Biochemist: The target is a DUF1269 domain-containing protein from Micromonosporaceae: MKRGPLEFVVVEFTDGFPGRRLGPELHRLVDQEIVRIIDMVVVDRAADGTVTSHELSEYEGDAEFEAIDAAIQAVDGLISEQDVQDLAETIRPGAKALVLLFEHLWLSSLRAVIDEAGGEIVMAERIPGPVVDAIEEAAVAAGGRLP

The starting minibinder is: PSEADRLFEEYSRYAIALLFERLSYLLEKYDSTSDPEERKRLKEAMRRVVHRIMQYIVERIRREKRQ

The two are predicted to dock like this:
């Protein structure tokens, strides 16, 4: 059975870390078997530049996060301390970053059906969603890229 | 962005894709074994692949923020 794609996501938060909202959403995605979280780290760069890393559960002491960490963490410690330090240099002092390595489980099921039927993918193109398009268009306009 | 930045972005996209394929392979083997010594060895291999992926990600972020 073929695995679904892996994805690495880095999100920078400068105006507070939304742990209370993020945890339940991650829990739902895992519980519904939409994704499998392979590794997850929160990088904290303090105002003085001090760098630490944390599990998501440490931000609220939420039992839901602790259950997720205990039940679904398949591979621990893939993101090294050096990786944390290197990434922290790219975010503002006082900011936090969520680093998430995960597998798309929905796509693995579809690929299994296609493979079993003898199907061959002849075209696959990733098209960003409307929100991503709007953000990119705003960034281009704000950047003054017109000559 | 400079031509060097565009070439890096193009090359890194290709390199990261190959690294993800290797990571996926290692994860599959990790999931298929219960031997503690093999799991430890596979985990070390996955750490090295993740480190290489992270090096590209960090450099891409650095180049984007210089803009």
């Amino acid at each position: 059975m073929k695995r679904g794609p892996l994805e690495f996501v880095v999100v920078e938060f400068t105006d507070g870390f939304p742990g209370r909202r993020l945890g339940p959403e991650l829990h739902r995605l895992v519980d519904q078997e939409i994704v499998r979280i392979i590794d997850m780290v929160v990088v904290d760069r303090a105002a003085d530049g001090t760098v630490t890393s944390h599990e998501l559960s440490e931000y609220e002491g939420d039992a839901e996060f602790e259950a997720i960490d205990a039940a679904i963490q398949a591979v621990d410690g893939l993101i090294s301390e050096q990786d944390v330090q290197d990434l922290a240099e790219t975010i503002r002092p006082g900011a936090k970053a969520l680093v998430l390595l995960f597998e798309h489980l929905w796509l693995s099921s579809l690929r299994a059906v296609i493979d079993e039927a003898g199907g061959e993918i002849v075209m696959a193109e990733r098209i960003p969603g409307p929100v991503v398009d709007a953000i990119e268009e705003a960034a281009v306009a704000a950047g003054g890229r017109l000559p | 962005p400079s031509e060097a930045d565009r070439l890096f972005e193009e090359y890194s996209r290709y390199a990261i894709a190959l690294l993800f394929e290797r990571l996926s392979y290692l994860l599959e083997k990790y999931d298929s074994t219960s031997d503690p010594e093999e799991r430890k060895r596979l985990k070390e291999a996955m750490r090295r692949v993740v480190h290489r992926i992270m090096q590209y990600i960090v450099e891409r972020i650095r180049r984007e923020k210089r803009q």

Structural biologist: Every structure here, and every gain, loss or tie, is a computational estimate rather than a measurement.

Biochemist: The first round edits the binder with Phe20Arg + Lys43Gln + Arg47Leu + Ile53Val. What do the original residues touch?

Structural biologist: On the target, Phe20 contacts Leu6, Glu7 and Phe8; Lys43, Val75 and Asp76; Arg47, Gly77 and Leu78; and Ile53, Phe8. Predicted affinity is about level, so the start remains the running best. Gln43 keeps lysine's hydrogen bond to the target's Asp76 backbone, while Leu47 gives up arginine's to Gly77. Arg20 and Val53 still reach target Phe8, so enough packing probably survives.

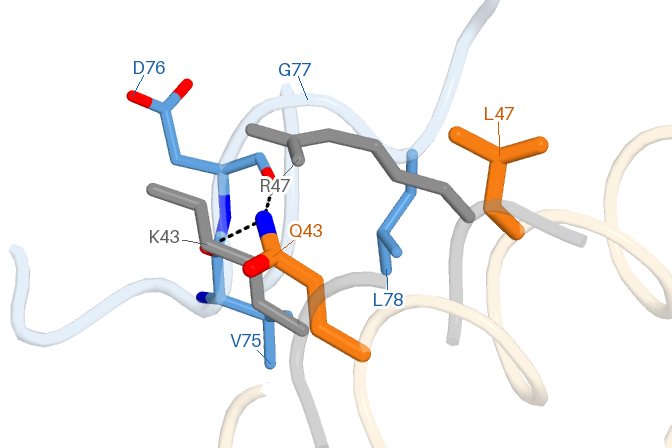
Lys43Gln + Arg47Leu near Val75, Asp76, Gly77 and Leu78, with old side chains gray, new ones orange and target residues blue. The close-ups each come from a single predicted structure, whose polar contacts are dashed; the description keeps to bonds found in a majority of the models.

Biochemist: What about Tyr30Met + Ile57Leu + Ile61Val + Lys65Tyr?

Structural biologist: The first three rest on the target's Val75, Phe8 and Thr90, respectively. Lys65 forms a salt bridge with target Glu12 and a hydrogen bond to the Thr90 backbone. This design ranks lower. Tyr65 finds no lasting partner, and Met30 only grazes target Val75. Losing lysine's charge is a plausible cause, though the edits cannot be separated.

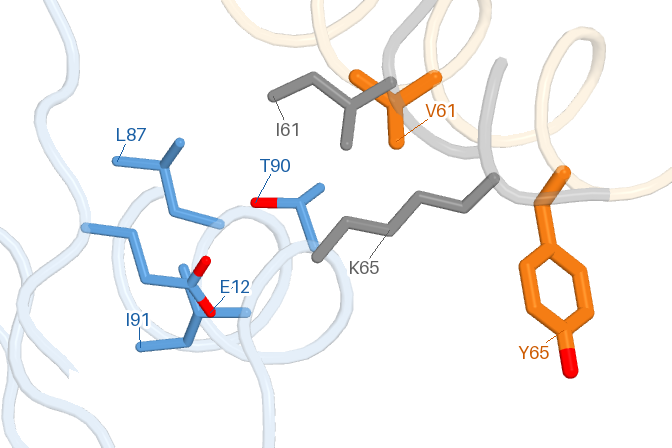
Lys65Tyr + Ile61Val near target Glu12, Leu87, Thr90 and Ile91.

Biochemist: And Met46Gln alone?

Structural biologist: Met46 lies against the target's Leu78. The prediction hardly moves. Glutamine, similar in length but polar, keeps that contact, suggesting that the spot does not require a hydrophobic tip.

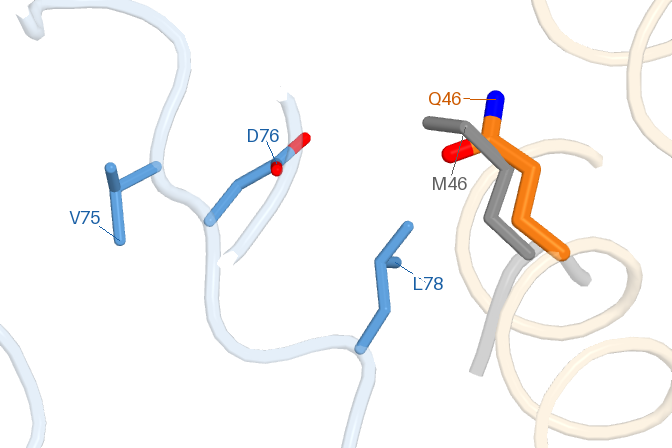
Met46Gln beside target Val75, Asp76 and Leu78.

Biochemist: Next is Phe20His + Glu28Asp + Met54Lys + Val58Lys.

Structural biologist: Phe20 covers the target's Leu6 to Phe8 strand, and Glu28 meets its Arg3. Met54 touches target Phe8 and Asp83, and Val58 touches Asp86 and Leu87. Predicted affinity falls sharply. The binder cannot be placed reliably, so its new contacts are unknown. Despite the nearby aspartates, putting lysines against hydrophobic residues may be costly.

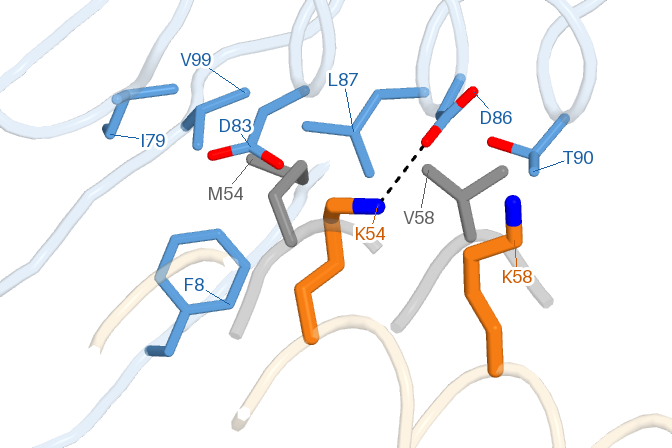
Met54Lys + Val58Lys with target Phe8, Asp83, Asp86 and Leu87.

Biochemist: What does Ser24Ala do?

Structural biologist: Ser24 sits against the target's Leu6. The edit ranks about the same as the running best. Alanine preserves the contact, so the hydroxyl seems dispensable.

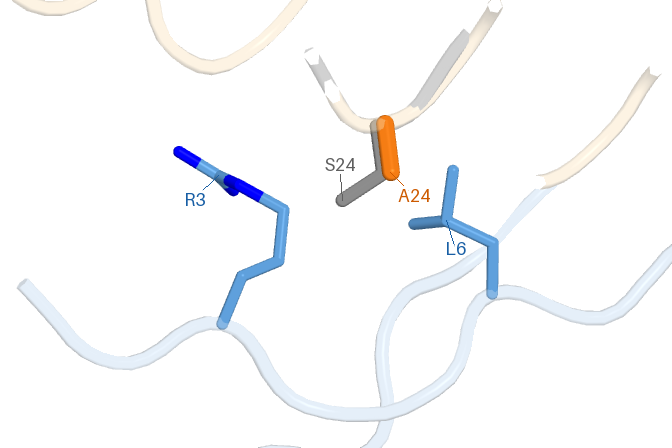
Ser24Ala beside target Arg3 and Leu6.

Biochemist: And Phe20Leu by itself?

Structural biologist: It removes the ring lying across the target's Leu6, Glu7 and Phe8. The design comes out ahead in the prediction and becomes the running best. Leu20 only brushes target Leu6 and Leu101, but binder Ile57 now reaches target Valine 10. Perhaps the smaller side chain lets the helices settle better, since its own contacts do not explain the gain.

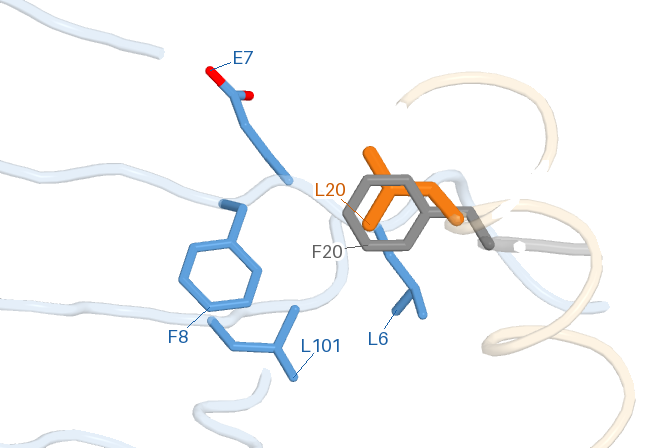
Phe20Leu with target Leu6, Glu7, Phe8 and Leu101.

Biochemist: With Leu20 in place, how does Leu20Ile + Leu23Ile + Arg63Val + Lys65Leu fare?

Structural biologist: Both leucines are near the target's Leu6 and Leu101, Arg63 has no stable partner, and Lys65 holds target Glu12 and Thr90. The set is expected to reduce affinity. The isoleucines contact target Leu6 but not Leu101, Val63 stays free, and Leu65 just skims Thr90. The missing salt bridge is again a suspect.

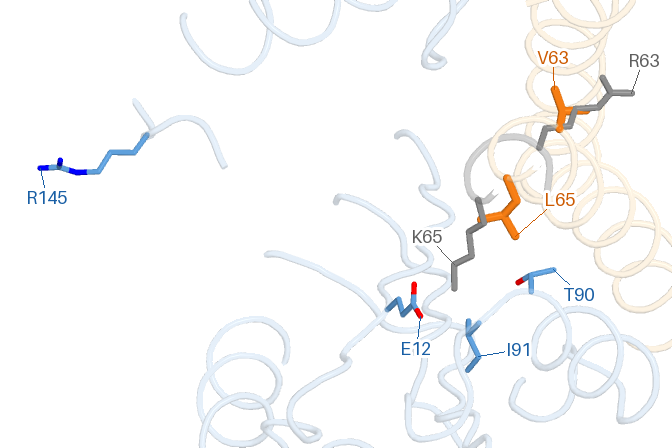
Lys65Leu + Arg63Val near target Glu12, Thr90, Ile91 and Arg145.

Biochemist: Does reversing a charge with Glu64Arg matter?

Structural biologist: Glu64 makes no lasting contact with the target. Predicted affinity is essentially unchanged. Arginine makes none either, which probably explains the indifference.

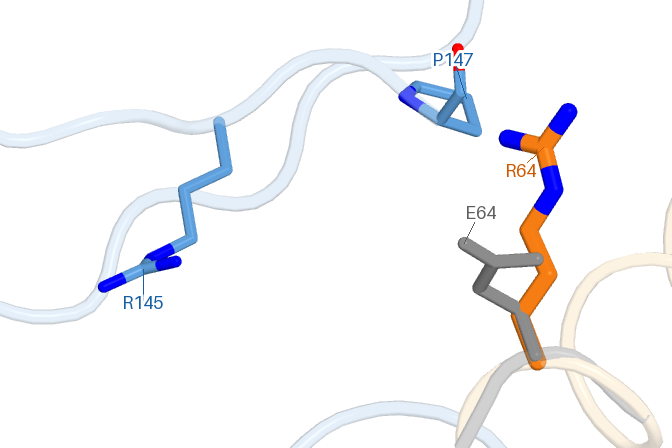
Glu64Arg near target Arg145 and Pro147.

Biochemist: The following round has Met46Trp + Met54Asn + Arg60Ile + Arg62Ile.

Structural biologist: Met46 now only grazes the target's Val75 and Leu78, while Met54 covers its Phe8, Asp83 and Leu87. Arg60 is free, and Arg62 pairs with target Glu89. The design comes out far behind in the prediction. Trp46 spreads over target Ile38, Val75, Leu78 and Leu101, but Asn54 leaves Phe8 and Ile62 loses the salt bridge. Those losses may outweigh the added packing, or the tryptophan may wedge the surfaces apart.

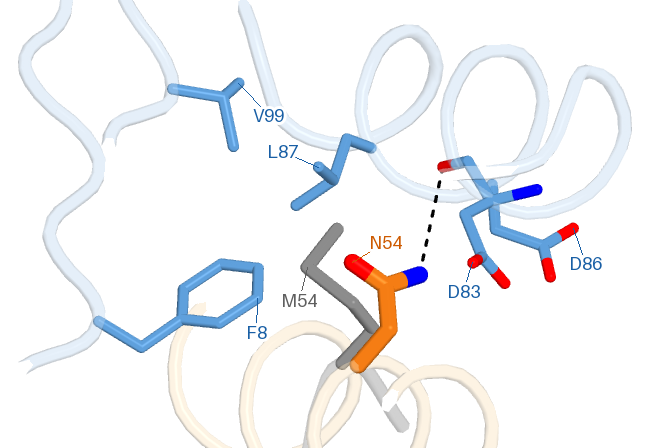
Met54Asn with target Phe8, Asp83, Asp86 and Leu87.

Biochemist: What happens with Ile61Tyr?

Structural biologist: Ile61 rests on the target's Thr90. Predicted affinity falls. Tyrosine also reaches target Leu87 and Pro147, yet binder Lys65 loses its bonds to target Glu12 and the Thr90 backbone. The ring probably crowds its neighbor, trading polar bonds for less useful packing.

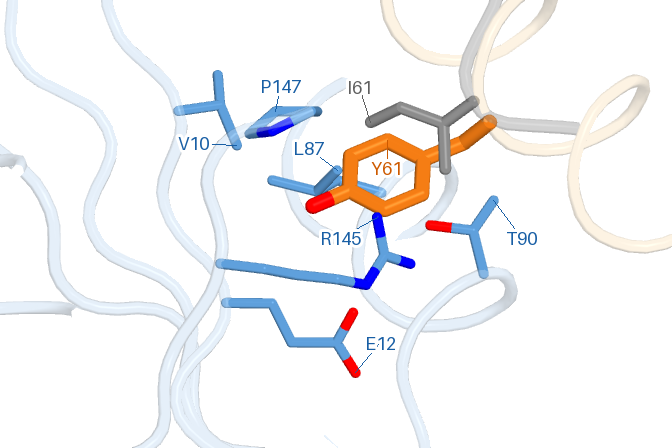
Ile61Tyr among target Glu12, Leu87, Thr90 and Pro147.

Biochemist: How about Pro1Met + Leu20Asn + Arg60Met + Glu64Trp?

Structural biologist: Of these, only Leu20 touches the target, lightly, at Leu6 and Leu101. The result ranks level with the running best. Asn20 hydrogen-bonds to the target's Leu6 backbone, and Trp64 meets its Leu146. Modest size may matter more than hydrophobicity at binder position 20, though tryptophan could be masking a cost.

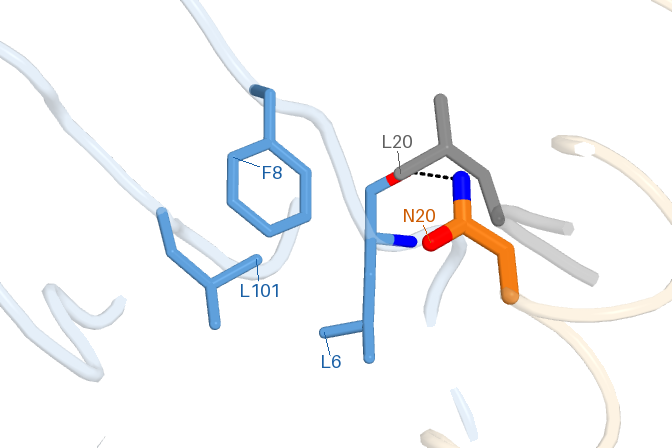
Leu20Asn beside target Leu6, Phe8 and Leu101.

Biochemist: And Ser24Gly + Leu27Tyr + Arg47Glu + Arg62Gly?

Structural biologist: On the target, Ser24 contacts Leu6; Leu27, Arg3 and Ile38; Arg47, Gly77 and Leu78; and Arg62, Glu89. This ranks much lower. Tyr27 reaches target Arg36, Ile38 and Val75, but Gly24 largely lets go of Leu6, Glu47 drops the Gly77 hydrogen bond, and Gly62 touches nothing steadily. Glycines tend to loosen helices, and swapping out both arginines probably suits this acidic surface poorly.

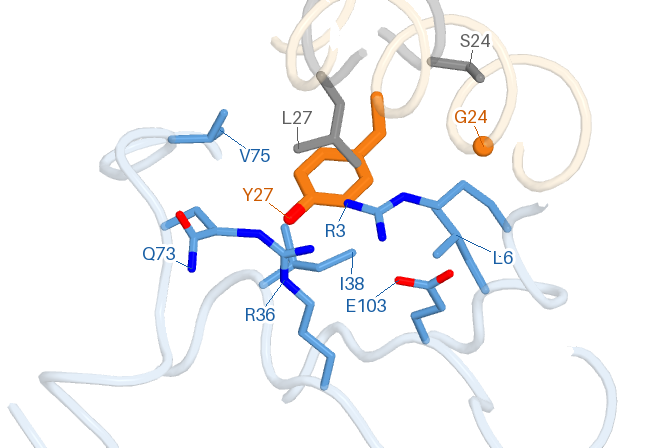
Leu27Tyr + Ser24Gly with target Arg3, Leu6, Arg36, Ile38 and Val75.

Biochemist: Then comes Ser24Ala + Ser32Gly + Val58Thr + Arg60Ile.

Structural biologist: Ser24 touches the target's Leu6, Val58 its Asp86 and Leu87, and the others have no steady partner. No real change in affinity is expected. Ala24 keeps its contact, while Thr58 retains target Asp86 but not Leu87. Threonine's valine-like shape may make it tolerable.

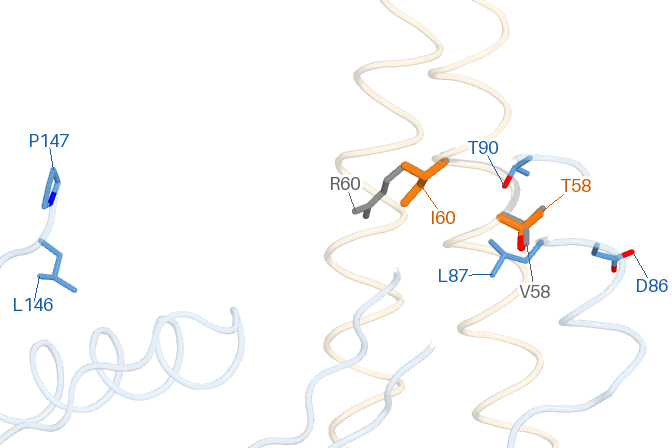
Val58Thr + Arg60Ile near target Asp86, Leu87 and Thr90.

Biochemist: What of Ser24Ala + Met46Gln + Arg60Ile + Glu64Arg?

Structural biologist: Ser24 lies on the target's Leu6, Met46 skims its Val75 and Leu78, and Arg60 and Glu64 are unengaged. Predicted affinity rises, making this the running best. Ala24 adds target Arg3, binder Leu27 gains target Leu6, and binder Glu28 gains target Met1 and Lys2, although binder Asp31 loses its bridge to target Arg36. The other new residues touch little or nothing. A closer fit to the target's N-terminus may help, but each edit has appeared earlier without a gain, so none earns the credit alone.

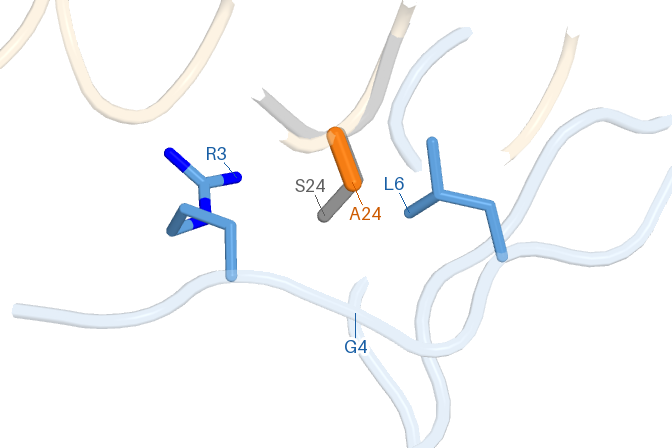
Ser24Ala with target Arg3, Gly4 and Leu6.

Biochemist: Carrying those forward, what does Leu27Glu + Glu28Asp + Gln46Met + Met54Gln give?

Structural biologist: On the target, Leu27 contacts Arg3 and Leu6; Glu28, Met1 through Arg3; Gln46, Leu78 faintly; and Met54, Phe8, Asp83 and Leu87. A large drop in affinity is predicted. Glu27 and Asp28 form salt bridges with target Arg3, and Gln54 hydrogen-bonds to target Asp83 and Asp86. However, Glu27 leaves target Leu6, and Gln54 leaves Phe8 and Leu87. The polar bonds apparently cannot repay the lost hydrophobic packing.

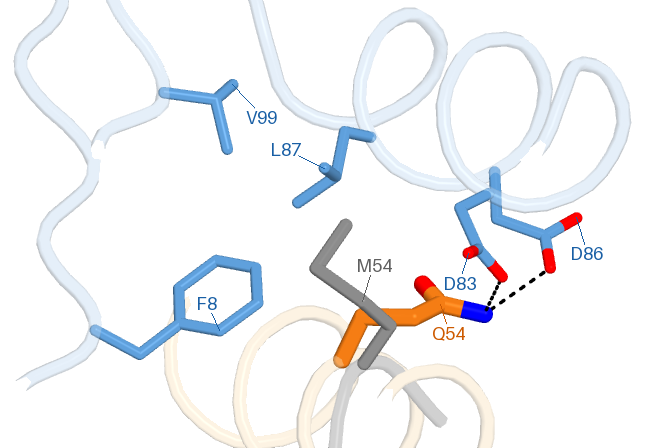
Met54Gln among target Phe8, Asp83, Asp86 and Leu87.

Biochemist: And Pro1Met + Glu10Pro + Ser12Ala + Val58Thr?

Structural biologist: Only Val58 engages the target, at Asp86 and Leu87. The design comes out about even in the prediction. Thr58 again keeps just target Asp86. Proline can disrupt a helix, but binder position 10 lies outside the interface, which may limit its effect.

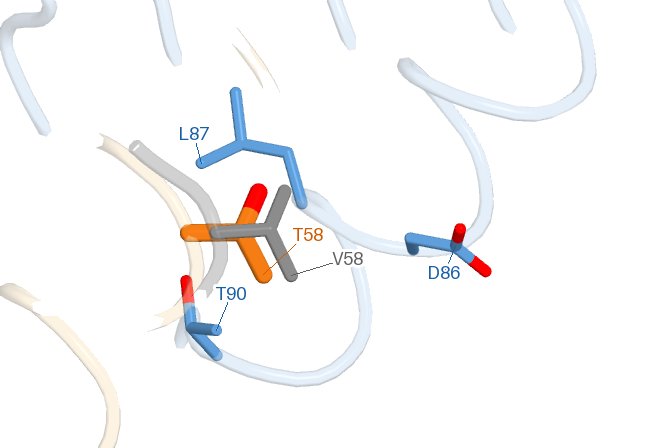
Val58Thr beside target Asp86, Leu87 and Thr90.

Biochemist: What about Thr33Ser?

Structural biologist: Thr33 sits in a binder loop, clear of the target. The ranking stays much the same. Serine is also out of contact, so losing a methyl group presumably matters little.

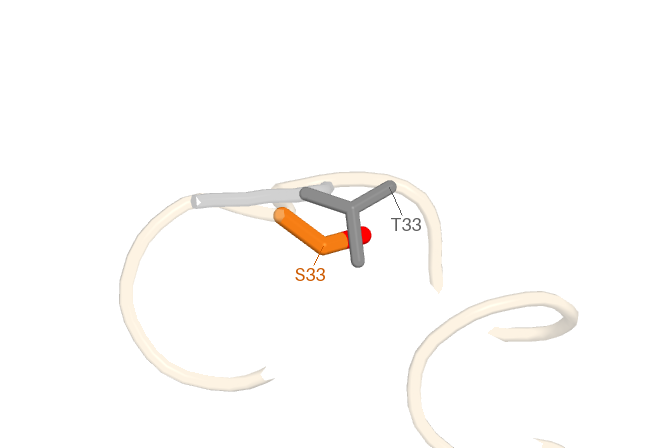
Thr33Ser, with no target residue close enough to draw.

Biochemist: How does Leu23Gln + Leu27Ile + Lys43Val + Arg47Trp compare?

Structural biologist: Leu23 contacts the target's Leu6 and Leu101, and Leu27 its Arg3 and Leu6. Lys43 touches target Asp76, while Arg47 now forms a salt bridge with it and leans on Leu78. The edits are expected to reduce affinity greatly. Gln23 loses target Leu101, Ile27 shifts to Ile38, Val43 grazes Leu78, and Trp47 lies on Leu78 and Ser80. Weaker hydrophobic packing and the abandoned aspartate could both contribute, though an earlier design tolerates losing both positive charges.

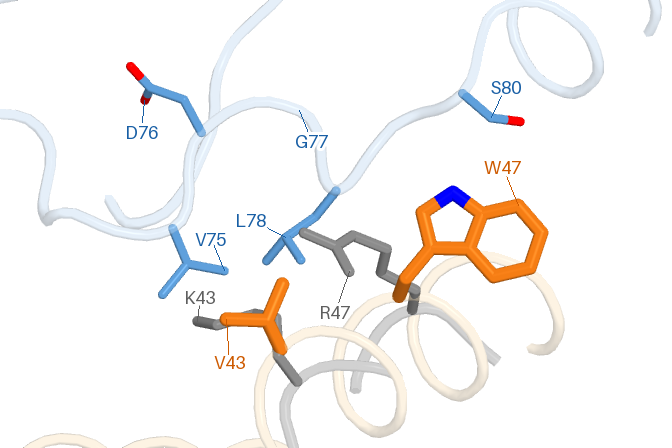
Arg47Trp + Lys43Val near target Asp76, Gly77, Leu78 and Ser80.

Biochemist: And Leu20Tyr + His51Tyr + Val58Asn + Lys65Leu?

Structural biologist: On the target, Leu20 now contacts Leu6 and Phe8, His51 hydrogen-bonds to Asp83, Val58 touches Asp86 and Leu87, and Lys65 holds Glu12 and Thr90. It ranks far lower. Tyr20 hydrogen-bonds to the target's Phe8 backbone and Asn58 keeps valine's partners, but Tyr51 moves to target Gln82 and Leu65 loses the salt bridge. Renewed bulk at position 20 and the lost bonds to acidic residues are likely contributors.

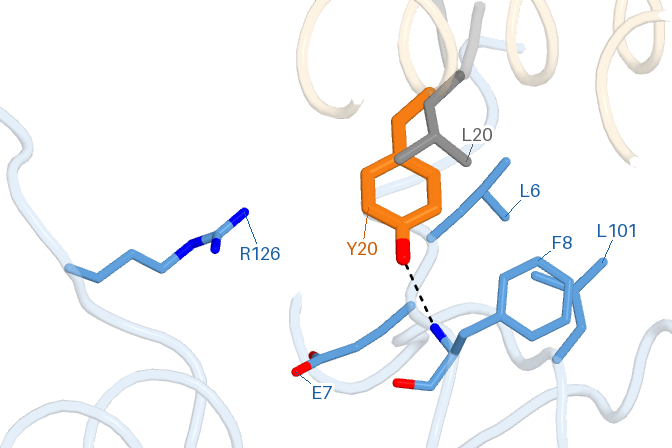
Leu20Tyr with target Leu6, Glu7, Phe8 and Leu101.

Biochemist: Which design is best overall, and what does this target want?

Structural biologist: The best carries Phe20Leu + Ser24Ala + Met46Gln + Arg60Ile + Glu64Arg. It ranks higher than the start, with a confidently predicted interface: PSEADRLFEEYSRYAIALLLERLAYLLEKYDSTSDPEERKRLKEAQRRVVHRIMQYIVEIIRRRKRQ

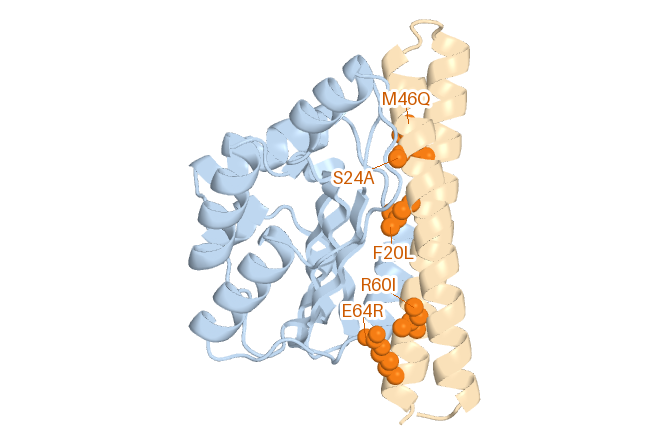
The whole final complex, with the target pale blue, the binder pale orange and side chains differing from the start as orange spheres.

Structural biologist: The predictions favor hydrophobic side chains of moderate size at the center. Binder Leu20, Leu23, Ala24 and Leu27 gather around the target's Leu6, while binder Val50, Ile53, Met54 and Ile57 cover its Phe8. Binder Val58 and Ile61 extend that packing to target Leu87 and Thr90.

Around this core, they favor complementary charges and hydrogen bonds. Binder Lys65 pairs with target Glu12, Arg62 with Glu89, His51 with Asp83 and Asp31 with Arg3. Binder Arg47 pairs with target Asp76 but looks more replaceable. Binder positions 33, 60 and 64 are permissive.

The predictions argue against aromatic rings at binder positions 20 and 61, the clearest lessons because single edits isolate them. They also disfavor polar residues at 54, replacing Leu27, and removing the charge at 62 or 65, although that evidence comes from combined edits. Extra contacts are not worth pursuing when they displace the central packing or the salt bridges beside it.